The target is a bacterial GatB/YqeY domain protein.

Target sequence: MSLKERLTEDMKQAMKSKEAGKLHLSVIRMVRANIKNVEIDSKQELSDDGVLDVVAKEVKMRRDSIEEFKKGNRPDLVENLEQEVAILMNYLPEQLSEAEVRTLVEQAVVEAKAVSPKDMGKVMAVLMPKVKGRADGKLVNTIVRELLNQ

Starting binder: SIEEEISDLVQDILNAELLEAIAILRGKITLEKAKKDIVNFAGFMVSDAGFTFTEDLYQRLLKGAKIFAKDNGVSDEAYKIIIKFIKELKKKLA

Backbone model:
């Protein structure tokens, strides 16, 4: 079952759950709408990899907003966004631990023959397929920069 | 009820606009790209819910945006961007 098919099926189930499914339905509708936006811009249907990119972007946008609302002392808004992130995470592959990310970064640095921070792009080109949708991009960038500055 | 469905739709659109406004302010997307994304998104959301974009929906979005600005966590810059989104929706979907 493709991710698009899974989103459609989960939308139908959320609709049947009435009030209990309301948040899940809202999140799925937003993801489906954003998939449509990308397909309109690219003039082609998204593969599962493309759908994964949409979901990962939705998670990142919400995590960025969580940081802002924490600064604004709005725990009610943070809680809502965290619930939305939890729903979105169901469509992403199993998340990597920080230790697992470090191992993948170390391997990517060696594979890319990277020796300095100027090699960041080469490292990311090797690394991105391995961490796509499985780790926070901010964490990945931090670890890569740490290793390239050793 | 129909009123609850419209209220939920308004909240979903405003939430998306806020996230896009934050993304613009963080330099992640341009205003023009975000306008296109929001118009397509809201058009899909309204149609999928079985409604049309009406003056009442427009006014509800304006009021909701004002409430977000008063609740803090929404800068004057983000508020202005959200208002630009809502005006673009009226222009494109009405």
């Amino acid at each position: 079952m493709s991710l698009k098919e899974r989103l459609t099926e989960d939308m139908k189930q959320a609709m049947k759950s009435k009030e209990a499914g309301k948040l899940h339905l809202s999140v799925i509708r937003m993801v489906r709408a954003n998939i449509k936006n990308v397909e309109i811009d690219s003039k082609q249907e998204l593969s599962d990899d493309g759908v994964l990119d949409v979901v990962a972007k939705e998670v990142k946008m919400r995590r960025d907003s969580i940081e802002e609302f924490k600064k604004g002392n709005r725990p009610d808004l943070v809680e809502n966004l965290e619930q939305e992130v939890a729903i979105l995470m169901n469509y992403l592959p199993e998340q990597l631990s920080e230790a697992e990310v470090r191992t993948l970064v170390e391997q990517a640095v060696v594979e890319a023959k990277a020796v300095s921070p100027k090699d960041m792009g080469k490292v990311m080109a090797v690394l991105m397929p391995k961490v796509k949708g499985r780790a926070d991009g901010k964490l990945v960038n931090t670890i890569v920069r740490e290793l390239l500055n050793q | 009820s129909i009123e609850e469905e419209i209220s939920d739709l308004v909240q979903d659109i405003l939430n998306a606009e806020l996230l896009e406004a934050i993304a613009i302010l963080r330099g992640k997307i341009t205003l023009e790209k975000a306008k296109k994304d929001i118009v397509n998104f809201a058009g899909f959301m309204v149609s999928d819910a079985g409604f049309t974009f009406t003056e009442d929906l427009y006014q509800r979005l304006l009021k909701g945006a004002k409430i977000f600005a008063k609740d803090n966590g929404v800068s004057d810059e983000a508020y202005k961007i959200i208002i630009k989104f809502i005006k673009e929706l009226k222009k494109k979907l009405a």

Every structure and outcome here is a computed prediction, not a measurement.

## Round 1: position 26

With R to V at position 26, the binder is predicted to hold the target less firmly, so the starting design remains the current lead. On binder helix 1, R26 forms salt bridges with target D64, E67 and E68. Valine cannot, which may be why the variant finds no reliable pose.

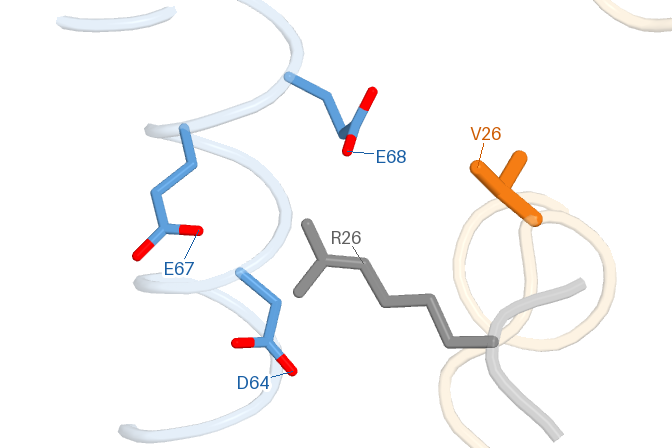
R to V at position 26, overlaid on the earlier pose, with the old side chain gray, the new orange, and target D64, E67 and E68 blue. These views use one predicted model apiece and draw its polar contacts as dashes; some don't hold up in repeat predictions, and the text doesn't count them.

## Round 2: position 71

The variant with D to Q at position 71 is predicted to match the current lead and is not kept. Both residues hydrogen-bond from helix 3 to target R74 through the backbone, so the side chain probably matters little.

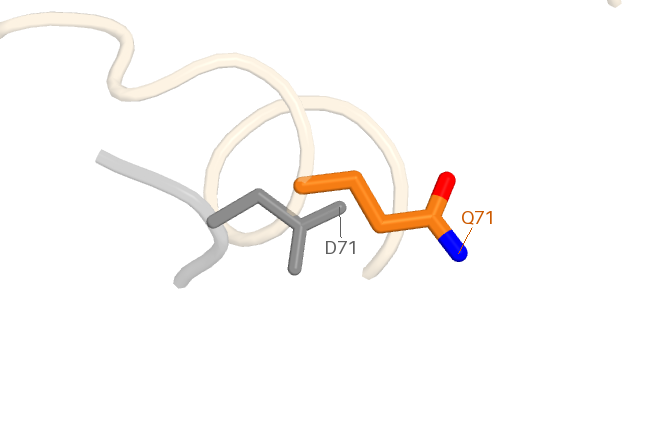
D to Q at position 71, with the old binder overlaid on the new pose.

## Round 3: positions 19, 26, 44

For L to V at position 19, R to I at 26 and F to Y at 44, predicted binding decreases. In the current lead, L19 rests against target M61 and R62, F44 covers target A33, and R26 makes its salt bridges. The variant's placement is uncertain, and no single edit can be blamed.

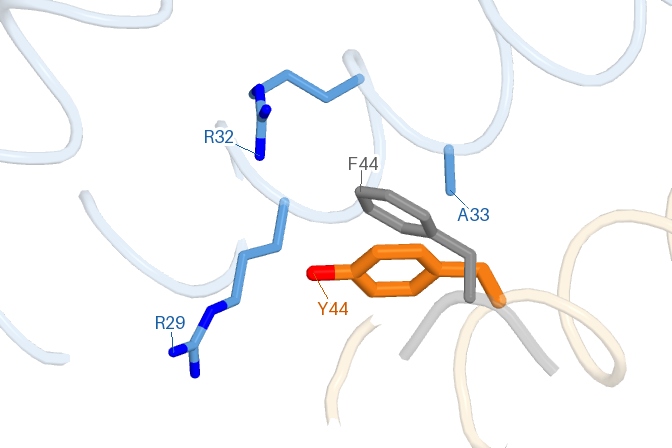
F to Y at position 44, overlaid near target R29, R32 and A33.

## Round 4: positions 18, 19, 72

With L to F at position 18, L to M at 19 and N to E at 72, the modelled grip weakens. The leucines meet target F69, M61 and R62, while N72 grazes target R74. Reshaping that packing may hurt, but there is no trustworthy pose to check.

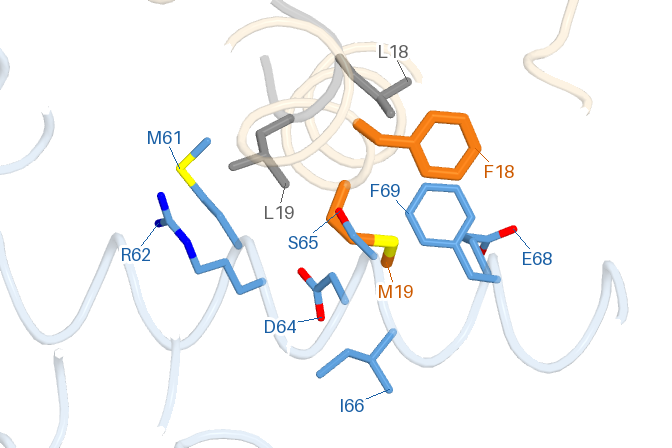
L to F at position 18 and L to M at 19, overlaid near target M61, R62 and F69.

## Round 5: position 72

The variant with N to Q at position 72 is a predicted equal of the current lead and is set aside. The longer amide reaches target L77, where asparagine only brushes target R74, without evident benefit.

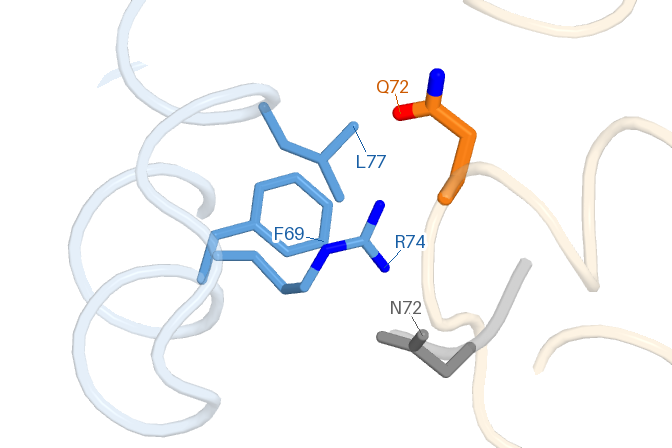
N to Q at position 72, near target F69, R74 and L77.

## Round 6: position 48

For D to E at position 48, computed binding is about unchanged, and the edit is dropped. This helix 2 acid switches from target R29 to R32, apparently an even trade of salt bridges.

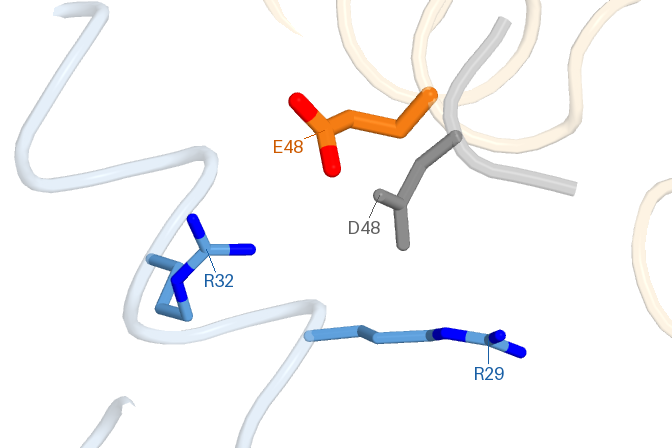
D to E at position 48, with target R29 and R32.

## Round 7: position 41

With F to I at position 41, the binder is predicted to hold the target far more firmly and becomes the current lead. On helix 2, phenylalanine lies against target M30 and A33, whereas isoleucine meets A33 and N37.

Nearby, binder A16 now reaches target M30, and binder D37 hydrogen-bonds to target N37 by side chain instead of backbone, though some packing on target K22 and R29 is lost. The smaller, branched residue probably lets the helices seat better.

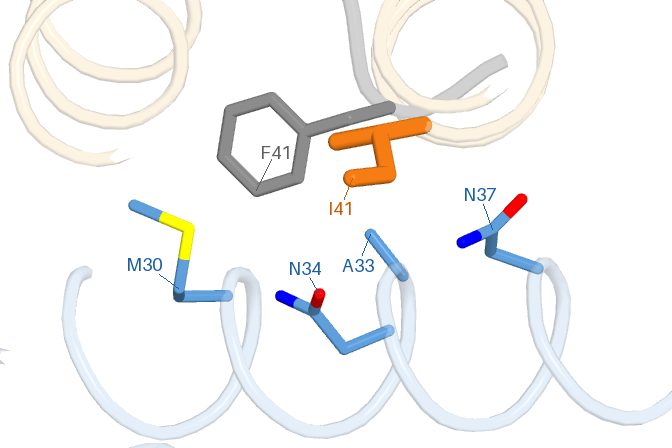
F to I at position 41, with target M30, A33, N34 and N37.

## Round 8: positions 12, 33, 44

The variant with D to S at position 12, K to L at 33 and F to N at 44 is predicted to bind far more weakly than the current lead. It has no dependable pose. The edits remove charges paired with target R29 and D41 and a ring covering target R32, A33 and K36; any of these could matter.

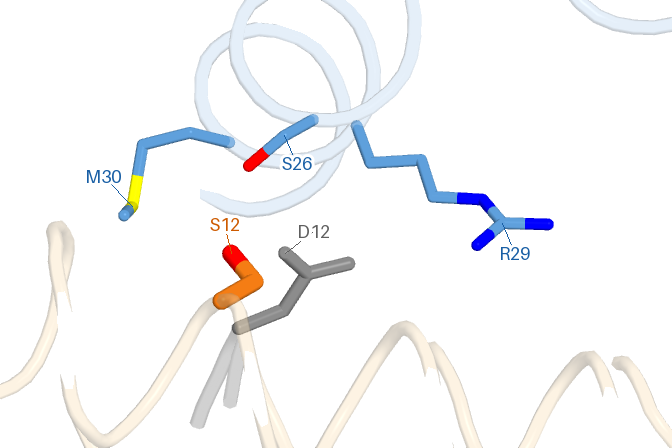
D to S at position 12, overlaid near target S26, R29 and M30.

## Round 9: positions 8, 12, 48

For D to L at position 8, D to G at 12 and D to N at 48, predicted binding falls. The aspartates pair with target K22, R29 and R32 respectively, and D12 also hydrogen-bonds to target S26. Their neutral replacements make only glancing contact, suggesting this basic patch favors acids.

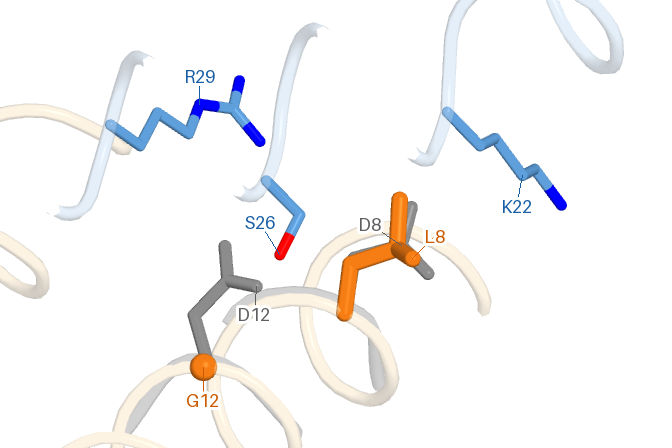
D to L at position 8 and D to G at 12, with target K22, S26 and R29.

## Round 10: positions 37, 40, 45

With D to T at position 37, N to K at 40 and M to D at 45, the predicted hold is far weaker. Binder D37 and N40 hydrogen-bond to target N37, while M45 covers target M30 and A33. Burying an acid there is plausibly costly, though the variant cannot be placed reliably.

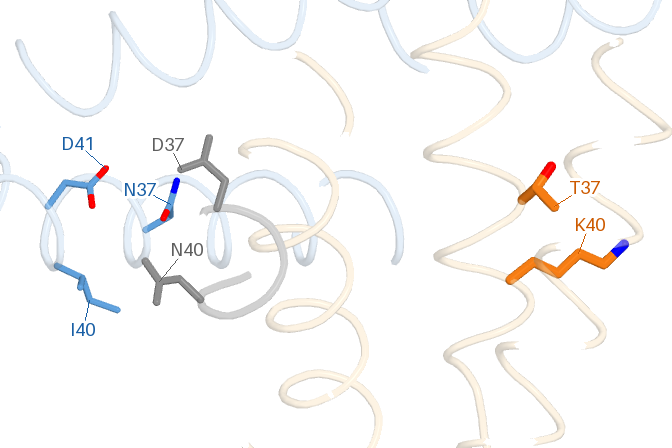
D to T at position 37 and N to K at 40, overlaid near target N37, I40 and D41.

## Round 11: positions 15, 20, 40

The variant with N to V at position 15, E to V at 20 and N to Q at 40 is computed to bind like the current lead and is not kept. V15 gains packing against target M30, and position 20 stays peripheral. Q40 keeps the hydrogen bond to target N37 but leaves target I40, so gains and losses may cancel.

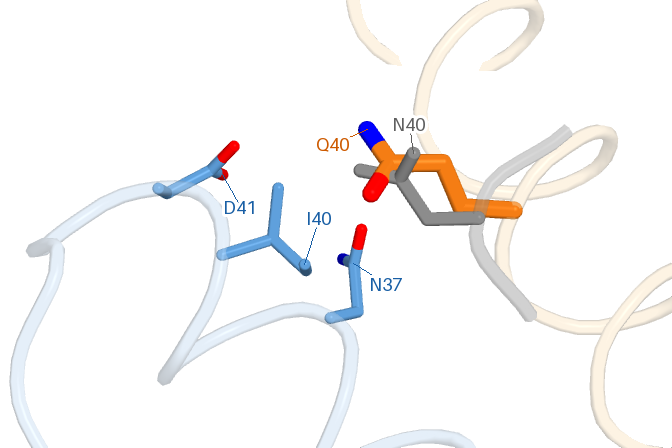
N to Q at position 40, with target N37, I40 and D41.

## Round 12: positions 20, 49, 72

For E to K at position 20, A to Q at 49 and N to H at 72, predicted binding increases, and all three carry forward. Q49 reaches target R29, which alanine does not, and H72 turns a light touch on target L77 into packing. K20 has no persistent contact. The added packing may explain the gain, but no edit is isolated.

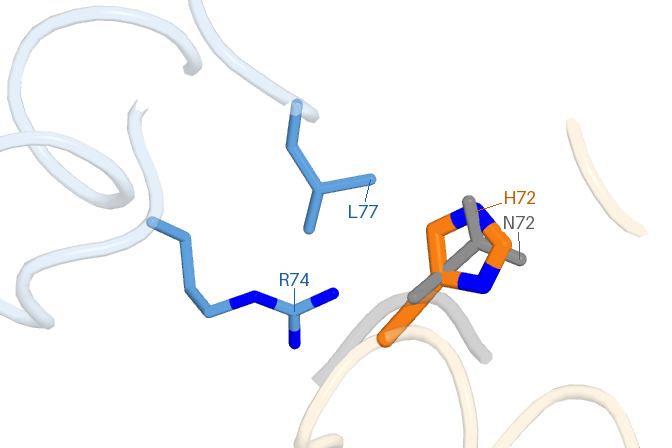
N to H at position 72, with target R74 and L77.

## Round 13: positions 36, 41, 44

With K to Y at position 36, I to L at 41 and F to Y at 44, the binder is expected to hold far less firmly. Y36 replaces a salt bridge to target D41 with a hydrogen bond, L41 loses target N37, and Y44 shifts from target R32 toward N37 and I40. Exact shape seems to matter along helix 2.

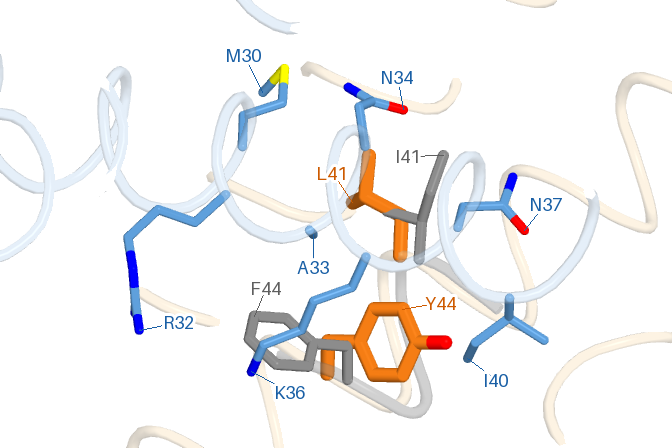
I to L at position 41 and F to Y at 44, with target A33, N37 and I40.

## Round 14: positions 22, 44, 49

The variant with I to H at position 22, F to R at 44 and Q to E at 49 is a far weaker predicted binder than the current lead. H22 gains a hydrogen bond to target S65, and E49 a salt bridge to target R29. However, R44 puts positive charge in place of a ring beside target R32 and K36, which may outweigh both.

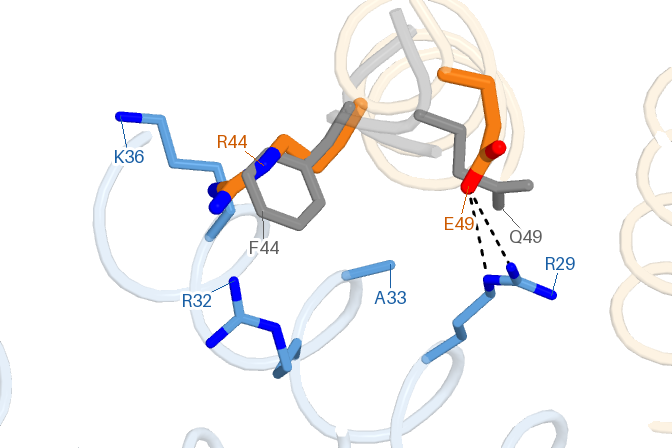
F to R at position 44 and Q to E at 49, with target R29, R32 and K36.

## Round 15: positions 2, 19, 94

For I to E at position 2, L to F at 19 and A to Q at 94, modelled binding holds level, and the current lead stands. Positions 2 and 94 lie off the interface. F19 keeps target M61 and adds R62, suggesting room for a ring.

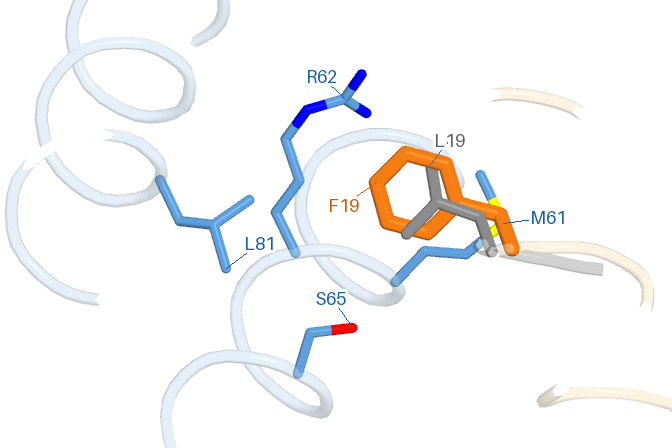
L to F at position 19, with target M61 and R62.

## Round 16: position 8

With D to E at position 8, the binder is predicted to hold about as firmly, and the edit is dropped. Either acid pairs with target K22, so length seems unimportant.

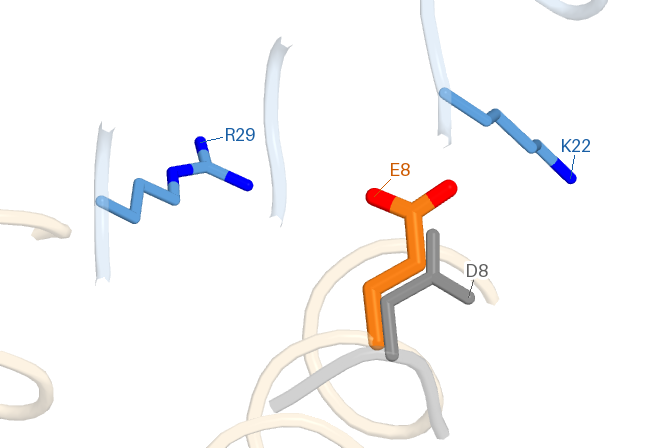
D to E at position 8, with target K22 and R29.

## Round 17: positions 22, 49, 74

The variant with I to L at position 22, Q to R at 49 and V to L at 74 is a stronger predicted binder than the current lead and replaces it. I22 only skims target S65, whereas L22 settles against target F69, a plausible hydrophobic gain. R49 keeps contact with target R29 despite their like charges, and loop residue 74 stays off the interface. Binder I41 also reaches target N34. The credit cannot be divided among the edits.

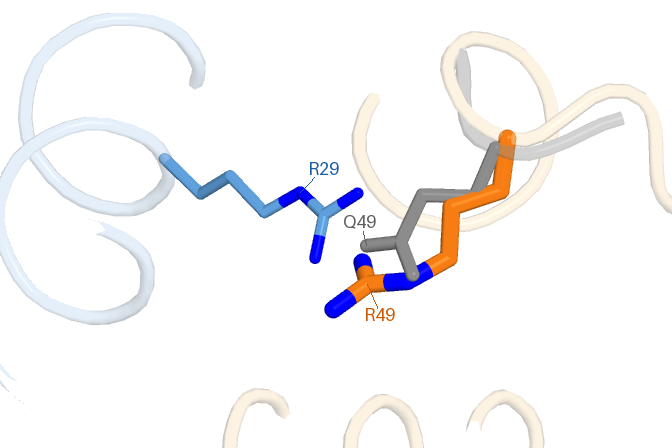
Q to R at position 49, with target R29.

## What this target wants

The best design overall: SIEEEISDLVQDILNAELLKALAILRGKITLEKAKKDIVNIAGFMVSDRGFTFTEDLYQRLLKGAKIFAKDHGLSDEAYKIIIKFIKELKKKLA

It carries K20, L22, I41, R49, H72 and L74, and is predicted to bind far better than the start, with a confidently modelled interface.

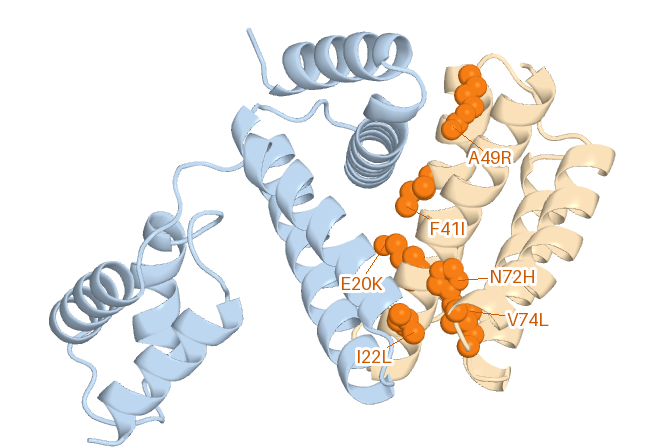
The final complex, with the target pale blue, the binder pale orange and side chains differing from the start as orange spheres.

The predictions favor a closely fitted hydrophobic center on binder helix 2, with I41, F44 and M45 around target A33. Isoleucine over phenylalanine at 41 is the only gain traced to a single edit. Beside it, binder D37 and N40 supply hydrogen bonds to target N37.

A second patch favors leucine or phenylalanine at binder 19, against target M61 and R62. Binder L22 on target F69, H72 on target L77 and a long side chain at 49 on target R29 all accompany predicted gains, though only in combined edits.

Around these, the predictions favor acids at binder 8, 12 and 48, facing the target's basic patch, and arginine at 26, facing target E68. They argue against removing those charges and, on evidence from combined edits, against a polar or positive residue at 44 or an acid at 45.